User: The target is a bacterial GIY-YIG domain-containing protein: MERGGCTYIMTNTFNNVYYIGVTSDLYSRVLEHKEKRYPTSFTSKYNCTKLVYFVFYPTIEEAIGDEKRLKKWNRDWKIKLIGDQNPKWIDLFDENL

The starting nanobody, numbered sequentially along its chain, is: EVQLVESGGGVVQPGRSLRLSCAASGFDIIFRGMHWVRQAPGKGLEWIGWIGLDGYTNYNPSLKSLVTISRDDSTNTLYLQMNSLRAEDTAIYYCARNKPFSYVGSIDYWGKGTLVTVSS

Co-folded model of the target and the binder:
């Protein structure tokens, strides 16, 4: 089986700055964001430590494709995507991981 | 309340084409991965394909030349176009919604199905 991938979205406490990423290890990658392991990164600068969306794909290529498509979405579409699946905007790290 | 209602099934002759519809309500179809799956009499479930968030599609390799999945955002409706139908395409056809925060292929809601019978 080919390696898999996960497309995900991080946001800040106010739900107004979004980071879209792809990873092969969601738990470890989100923990790195939460720990601000890379202090000059986007998520560290903008305090995007809340996981609000993710989906696993069978291949990393599919996850990268979804990441690129999501990055092209305007802000309103990202808000609707997250709100549809996570209406309380909870941190999925605490509930689903 | 979430609903998925398939329609467009019936008896068709071999070699013909058929378009199935799946009317969705209670959620916005464009923000969920959606699947078509079929079950022939006495057989297990066979995955046909899916359509992703911004229209990306992927198909069962054995069926990809015969089917097309599309959707209409304005009517919240998923479609399955099937061409060159054969007797082995006789099945109950289901639309299904991908579970949030999970793998593509994990289903959280199934339609009731629509029967397609391909018979001369």
């Amino acid at each position: 089986m080919e390696r898999g991938g996960c497309t995900y979205i991080m946001t800040n406490t106010f739900n107004n700055v979004y980071y879209i990423g792809v990873t092969s290890d969601l738990y470890s990658r989100v923990l790195e964001h939460k720990e601000k392991r890379y202090p000059t990164s986007f998520t560290s600068k903008y305090n995007c430590t809340k996981l609000v969306y993710f989906v696993f794909y069978p291949t990393i290529e599919e996850a990268i494709g979804d990441e690129k498509r999501l990055k092209k979405w305007n802000r309103d579409w990202k808000i609707k995507l997250i709100g549809d699946q996570n209406p309380k905007w909870i941190d999925l790290f605490d509930e689903n991981l | 309340e979430v609903q998925l209602v398939e329609s467009g099934g019936g008896v068709v002759q071999p070699g013909r084409s058929l378009r199935l519809s799946c009317a969705a309500s209670g959620f916005d179809i464009i923000f969920r991965g959606m699947h078509w799956v079929r079950q022939a009499p006495g057989k297990g479930l066979e995955w046909i394909g899916w359509i992703g968030l911004d229209g990306y599609t992927n198909y069962n390799p054995s069926l990809k030349s015969l089917v097309t999945i599309s959707r209409d955002d304005s009517t919240n409706t998923l479609y399955l176009q099937m061409n060159s139908l054969r007797a082995e395409d006789t099945a109950i056809y289901y639309c299904a919604r991908n579970k949030p925060f999970s793998y593509v292929g994990s289903i959280d809601y199934w339609g009731k199905g629509t029967l397609v019978t391909v018979s001369s």

The structures and binding effects here, however plausible, are computed rather than measured.

In the first trial, how does the binder swap V104→D in CDR3 change affinity for the target?

Expert: It probably lowers it. Neither version has a reliably modelled position on the target, so contacts cannot explain the drop. The starting design remains the reference, the best design so far on which each new swap is made.

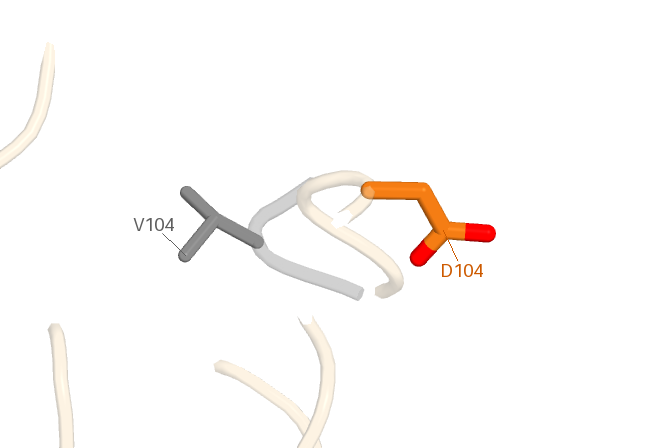
V104→D is shown with the old binder laid onto the new pose, the old side chain gray and the new one orange; target residues, blue in close-ups, are too distant to be drawn. Throughout, dashed lines are the polar contacts of just the one model drawn; only those that persist from model to model count as bonds in the text.

User: How would I30→F in CDR1 change the interaction with the target?

Expert: It would strengthen it greatly, according to the prediction. The binder now settles into a defined pose, with F30 against target W73 and W77. A flat aromatic ring plausibly suits these tryptophans better than branched isoleucine does. This design becomes the reference.

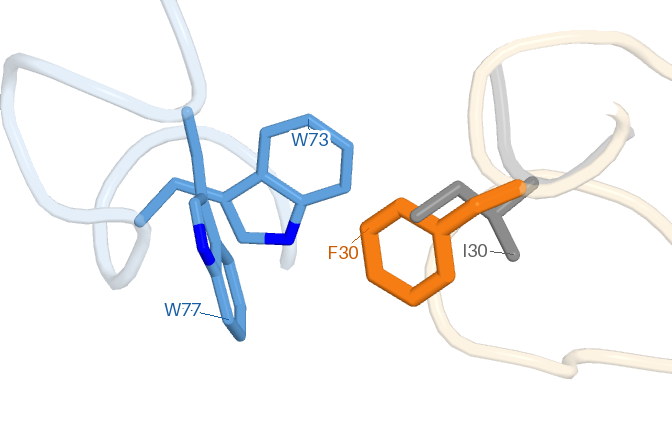
I30→F is shown with target W73 and W77.

User: Does F101→G in CDR3 undermine what the reference already does well?

Expert: Yes, it severely undermines predicted binding. F101 nestles among target Y53, F54, Q85, N86 and L92, and with glycine the binder has no dependable placement. The ring likely anchors CDR3 in this partly hydrophobic patch, which glycine cannot fill. F101 stays.

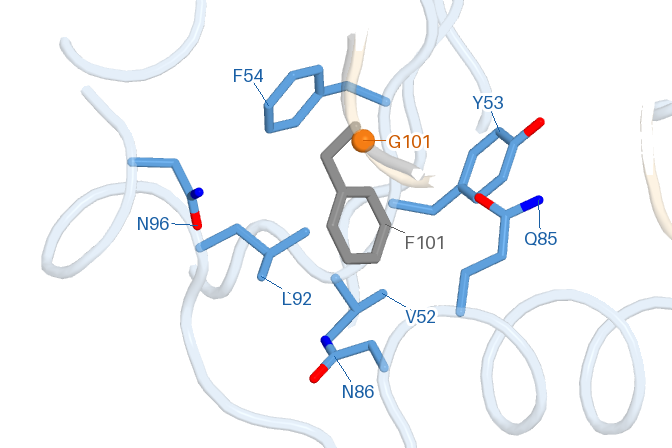
F101→G is shown with target V52, Y53, F54, Q85, N86, L92 and N96.

User: What's the verdict on Y56→S in CDR2?

Expert: Unfavourable, with much weaker binding expected. Binder Y56 lies against target R69, whereas the serine variant finds no clear pose. Tyrosine offers a broad face for arginine to rest on, and serine is probably too short to replace it. The reference keeps Y56.

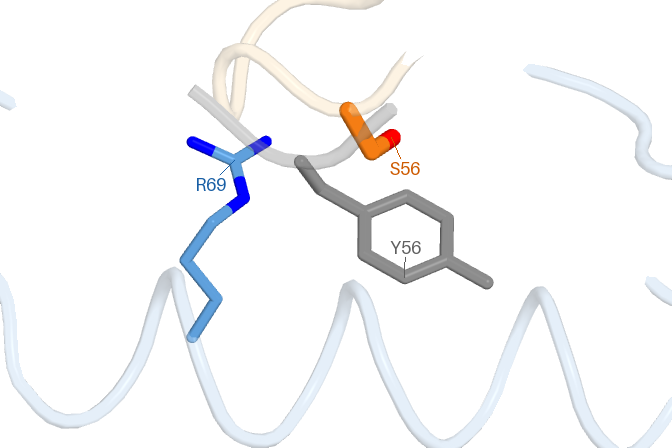
Y56→S is shown with target R69.

User: Assess whether S102→L in CDR3 damages binding to the target.

Expert: It does; predicted binding suffers badly. The backbone of S102 hydrogen-bonds to that of target F56, and with leucine the pose becomes uncertain. Such a close approach of the main chains may leave little room for a bulky side chain. S102 is retained.

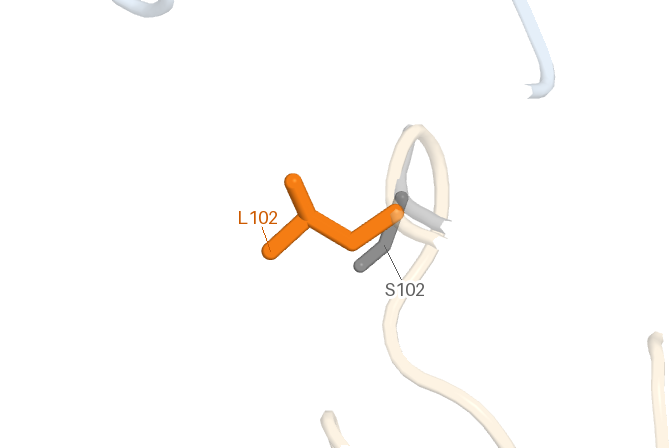
S102→L is shown with no target residue near enough to be drawn.

User: How does F30→Q in CDR1 change affinity for the target?

Expert: It probably lowers it sharply. The ring that meets target W73 and W77 is gone, and so is the well-defined pose. Since both polar glutamine and hydrophobic isoleucine fare far worse than phenylalanine, this position seems to need an aromatic surface. F30 stays.

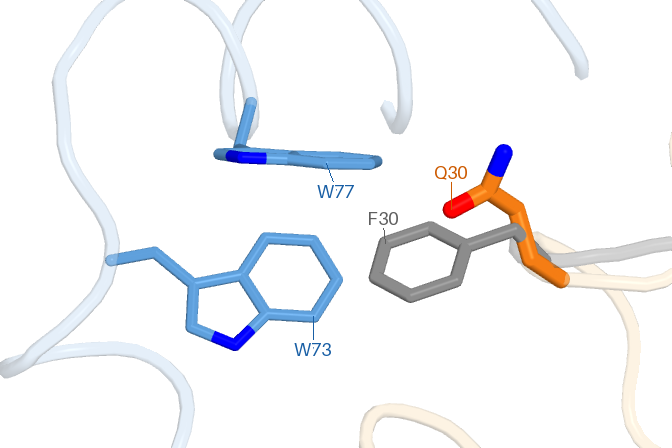
F30→Q is shown with target W73 and W77.

User: How would F31→D, also in CDR1, change the interaction?

Expert: It would weaken it greatly in the model. F31 contacts target W73, W77, K80 and L81, while its backbone hydrogen-bonds to target Q85. The aspartate variant cannot be placed reliably. Putting a small charged group among tryptophans and leucine is probably costly, even with a lysine nearby. The reference is unchanged.

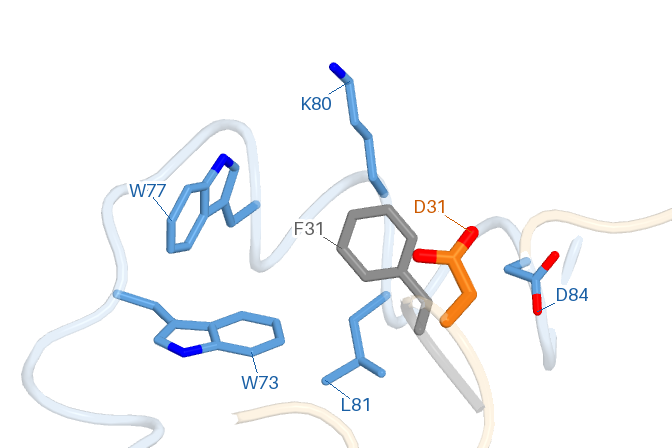
F31→D, laid onto the earlier design's pose, is shown with target W73, W77, K80, L81 and D84.

User: Does G52→Y in CDR2 undermine what the reference already does well?

Expert: No, it builds on it, with better predicted binding. G52 has no consistent target contact, while Y52 hydrogen-bonds to target Y53 and Q85, apparently reaching across unused space with its hydroxyl-tipped ring.

Elsewhere, binder F31 gains contact with target D84, and binder D54 forms a salt bridge with target R69. Binder R32 loses its salt bridge to target D84, and binder L53 leaves target L81. This is the new reference.

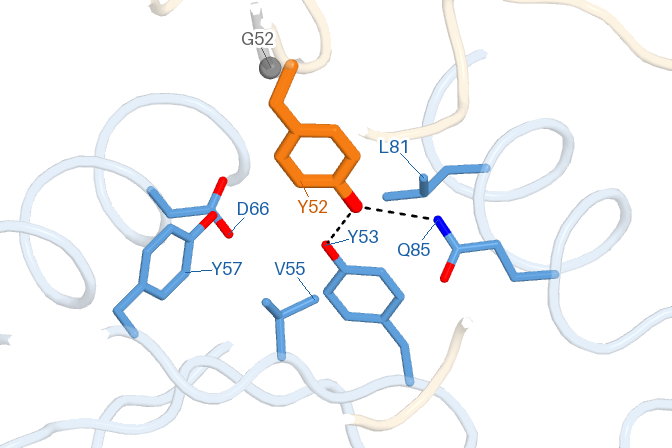
G52→Y is shown with target Y53, V55, Y57, D66, L81 and Q85.

User: What's the verdict on R32→S in CDR1 together with V104→S in CDR3?

Expert: Unfavourable, with far weaker predicted binding. R32 rests on target Q85, which S32 only grazes. V104 contacts target Y57 and P58 and makes a backbone hydrogen bond with target F56, whereas S104 merely brushes F56.

Binder Y52 gains contact with target V55, and binder Y56 with target Y57 and E62. However, binder Y52 and P100 lose their links to target Q85, and binder S102 loses its backbone bond. The serines may offer too little surface, but neither swap can be blamed alone. Both are dropped.

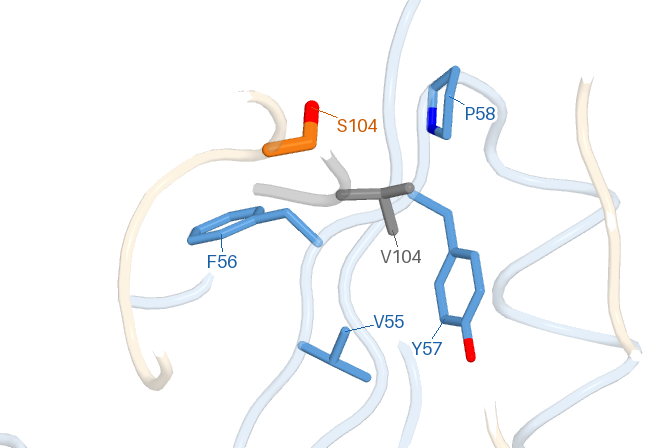
V104→S is shown with target V55, F56, Y57 and P58.

User: Assess whether S102→G in CDR3 damages binding.

Expert: It does; binding is expected to suffer. G102 keeps the backbone hydrogen bond to target F56 and adds one to target F54. Binder D54 gains packing and a hydrogen bond with target W73, binder F101 trades target N86 for N96, and binder R32 leaves target Q85. These contacts don't clearly explain the decline, though glycine may make the loop too flexible. Serine stays.

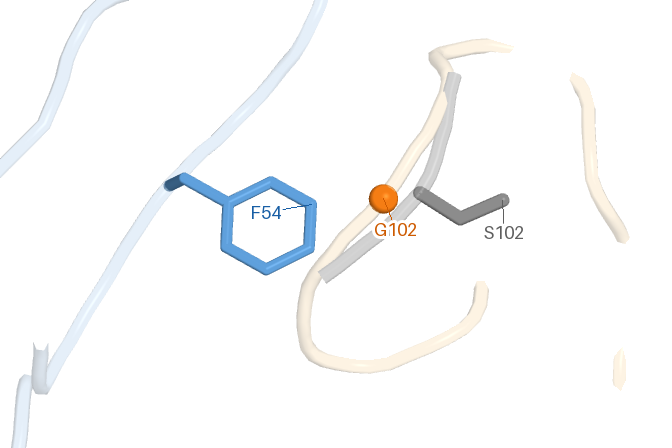
S102→G is shown with target F54.

User: How does N58→G in CDR2 change affinity?

Expert: It probably lowers it. N58 hydrogen-bonds to target E62, while glycine makes no lasting contact. Binder Y52 also loses its hydrogen bonds to target Y53 and Q85 and leans on target V55. New hydrogen bonds from binder D54 to target R69 and W73 apparently do not compensate, so N58 is kept.

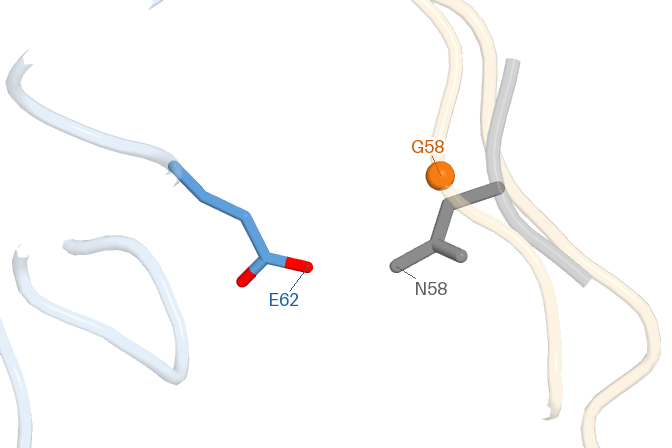
N58→G is shown with target E62.

User: How would D54→G in CDR2 change the interaction?

Expert: It would weaken it drastically, by prediction. D54 sits against target R69 and forms a salt bridge with it, and the glycine variant has no settled pose. The charge pair may help hold CDR2 in place, and glycine could also loosen the loop. The reference stands.

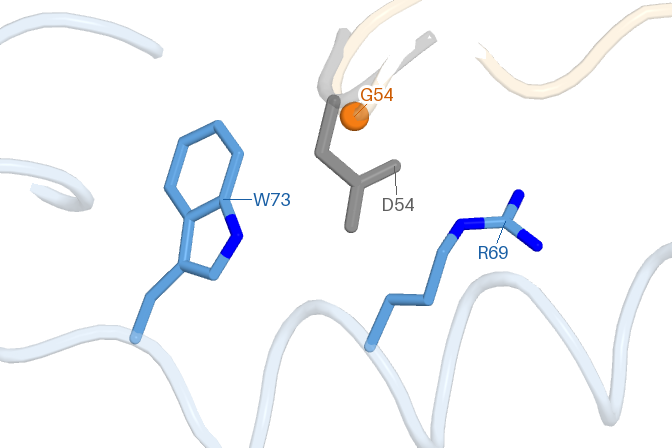
D54→G, laid onto the earlier design's pose, is shown with target R69 and W73.

User: Does Y56→E in CDR2 undermine what the reference does well?

Expert: Yes, it is predicted to undermine binding. Y56 touches target R69 and hydrogen-bonds to target E62. Glutamate keeps the R69 contact and adds a salt bridge there, but loses the bond to E62, whose negative charge may repel it. Together with the serine result, this suggests that tyrosine's ring and far-reaching hydroxyl suit the site. Y56 stays.

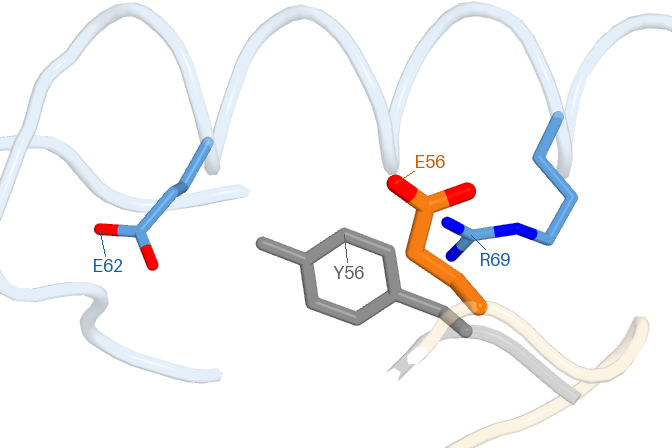
Y56→E is shown with target E62 and R69.

User: What's the verdict on S102→I in CDR3?

Expert: Unfavourable: computed binding is far weaker. Serine pairs its backbone with target F56, but isoleucine, like leucine, leaves the binder without a trustworthy pose. Both bulky residues cost more than glycine, so the position seems to prefer a small side chain that still restrains the backbone. S102 remains.

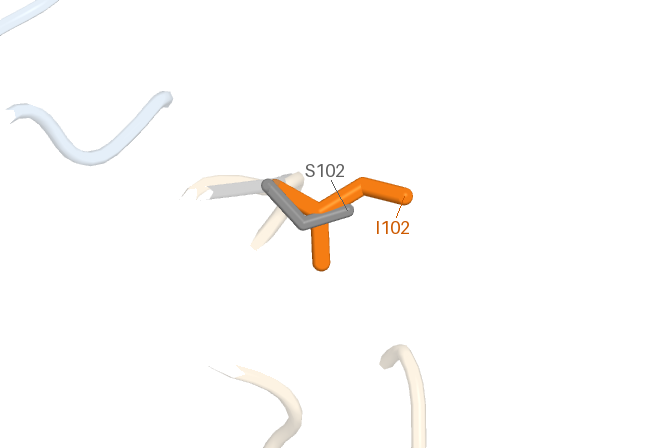
S102→I is shown with no target residue near enough to be drawn.

User: Assess whether V104→P in CDR3 damages binding.

Expert: It doesn't; predicted binding improves. P104 only skims target F56, giving up valine's backbone bond there and its contacts with target Y57 and P58. Binder W50 also leaves target Y57, and binder N58 and S102 lose their hydrogen bonds to target E62 and F56. In exchange, binder Y52, L53 and Y56 gain contacts with target V55, R69 and Y57, respectively.

The contacts alone don't account for the gain, but proline may stiffen CDR3 in a useful shape. This design becomes the reference.

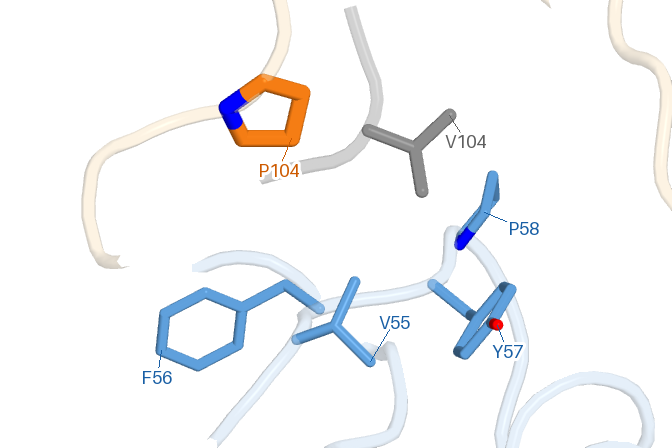
V104→P is shown with target V55, F56, Y57 and P58.

User: How does F31→R in CDR1 change affinity?

Expert: It probably lowers it steeply. F31 presses against target W73, K80, L81 and D84, with a backbone hydrogen bond to target Q85, while the arginine variant has no convincing placement. Arginine and aspartate both fare poorly here, which points to a need for an uncharged, hydrophobic side chain. F31 is kept.

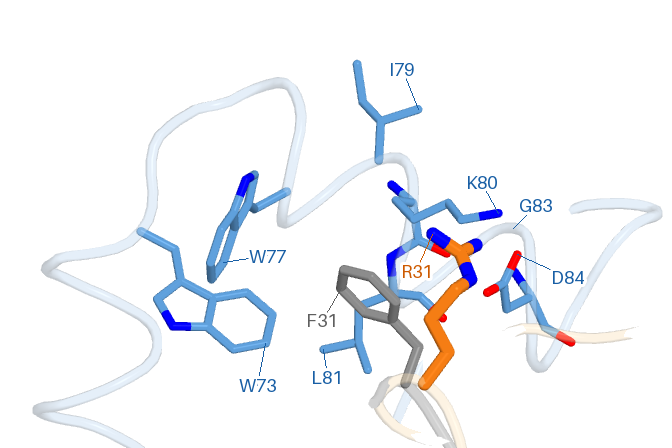
F31→R, laid onto the earlier design's pose, is shown with target residues including W73, W77, K80, L81 and D84.

User: How would R32→W in CDR1 together with D54→E in CDR2 change the interaction?

Expert: They would strengthen it, as modelled. W32 keeps arginine's contact with target Q85 and adds target D84. Where D54 forms a salt bridge with target R69, E54 lies against target R69 and W73 and hydrogen-bonds to W73. Binder L53 loses its contact with target R69.

The broad tryptophan ring and glutamate's longer reach could each help, but the trial does not separate them. Both swaps enter the reference.

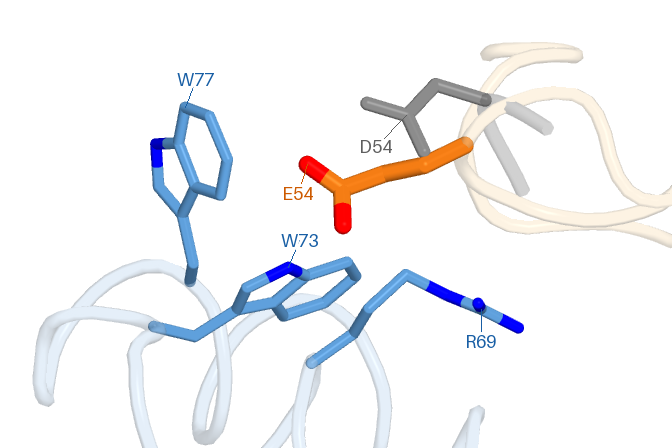
D54→E is shown with target R69, W73 and W77.

User: Which design is best overall?

Expert: The one carrying I30→F, R32→W, G52→Y, D54→E and V104→P. It is predicted to bind far better than the start, with a confidently modelled interface.

Its sequence is: EVQLVESGGGVVQPGRSLRLSCAASGFDIFFWGMHWVRQAPGKGLEWIGWIYLEGYTNYNPSLKSLVTISRDDSTNTLYLQMNSLRAEDTAIYYCARNKPFSYPGSIDYWGKGTLVTVSS

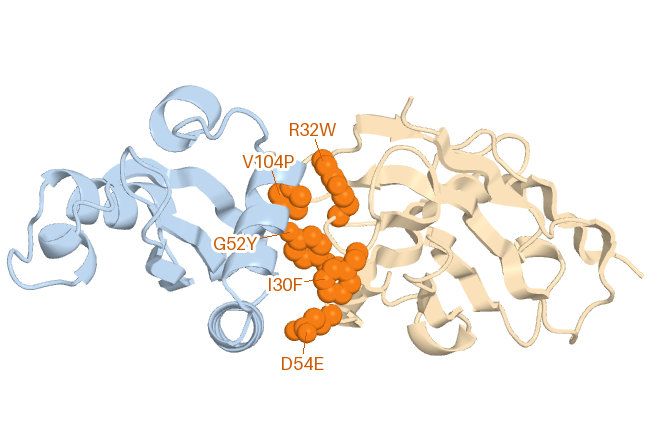
The whole final complex is shown with the target pale blue, the binder pale orange and the side chains that differ from the start as orange spheres.

User: What does this target want from a binder?

Expert: The predictions favour aromatic anchors on two patches. In the final design, binder F30 and F31 meet target W73, with F31 extending to target K80 and L81. Binder F101 fits among target Y53, F54, Q85, N86, L92 and N96. Binder W32 and P100 add surface against target Q85, although W32 is only tried alongside E54.

In CDR2, they favour side chains that can both pack and hydrogen-bond: tyrosine at 52 for target Y53, V55 and Q85, tyrosine at 56 for target Y57 and E62, and an acidic residue at 54 beside target R69 and W73. In CDR3, they favour serine at 102 and proline at 104, perhaps for loop shape more than direct contact.

They argue against giving up the rings at binder positions 30, 31, 56 and 101, placing a charge at 31, adding bulk at 102, or using glycine at 54, 58 or 102.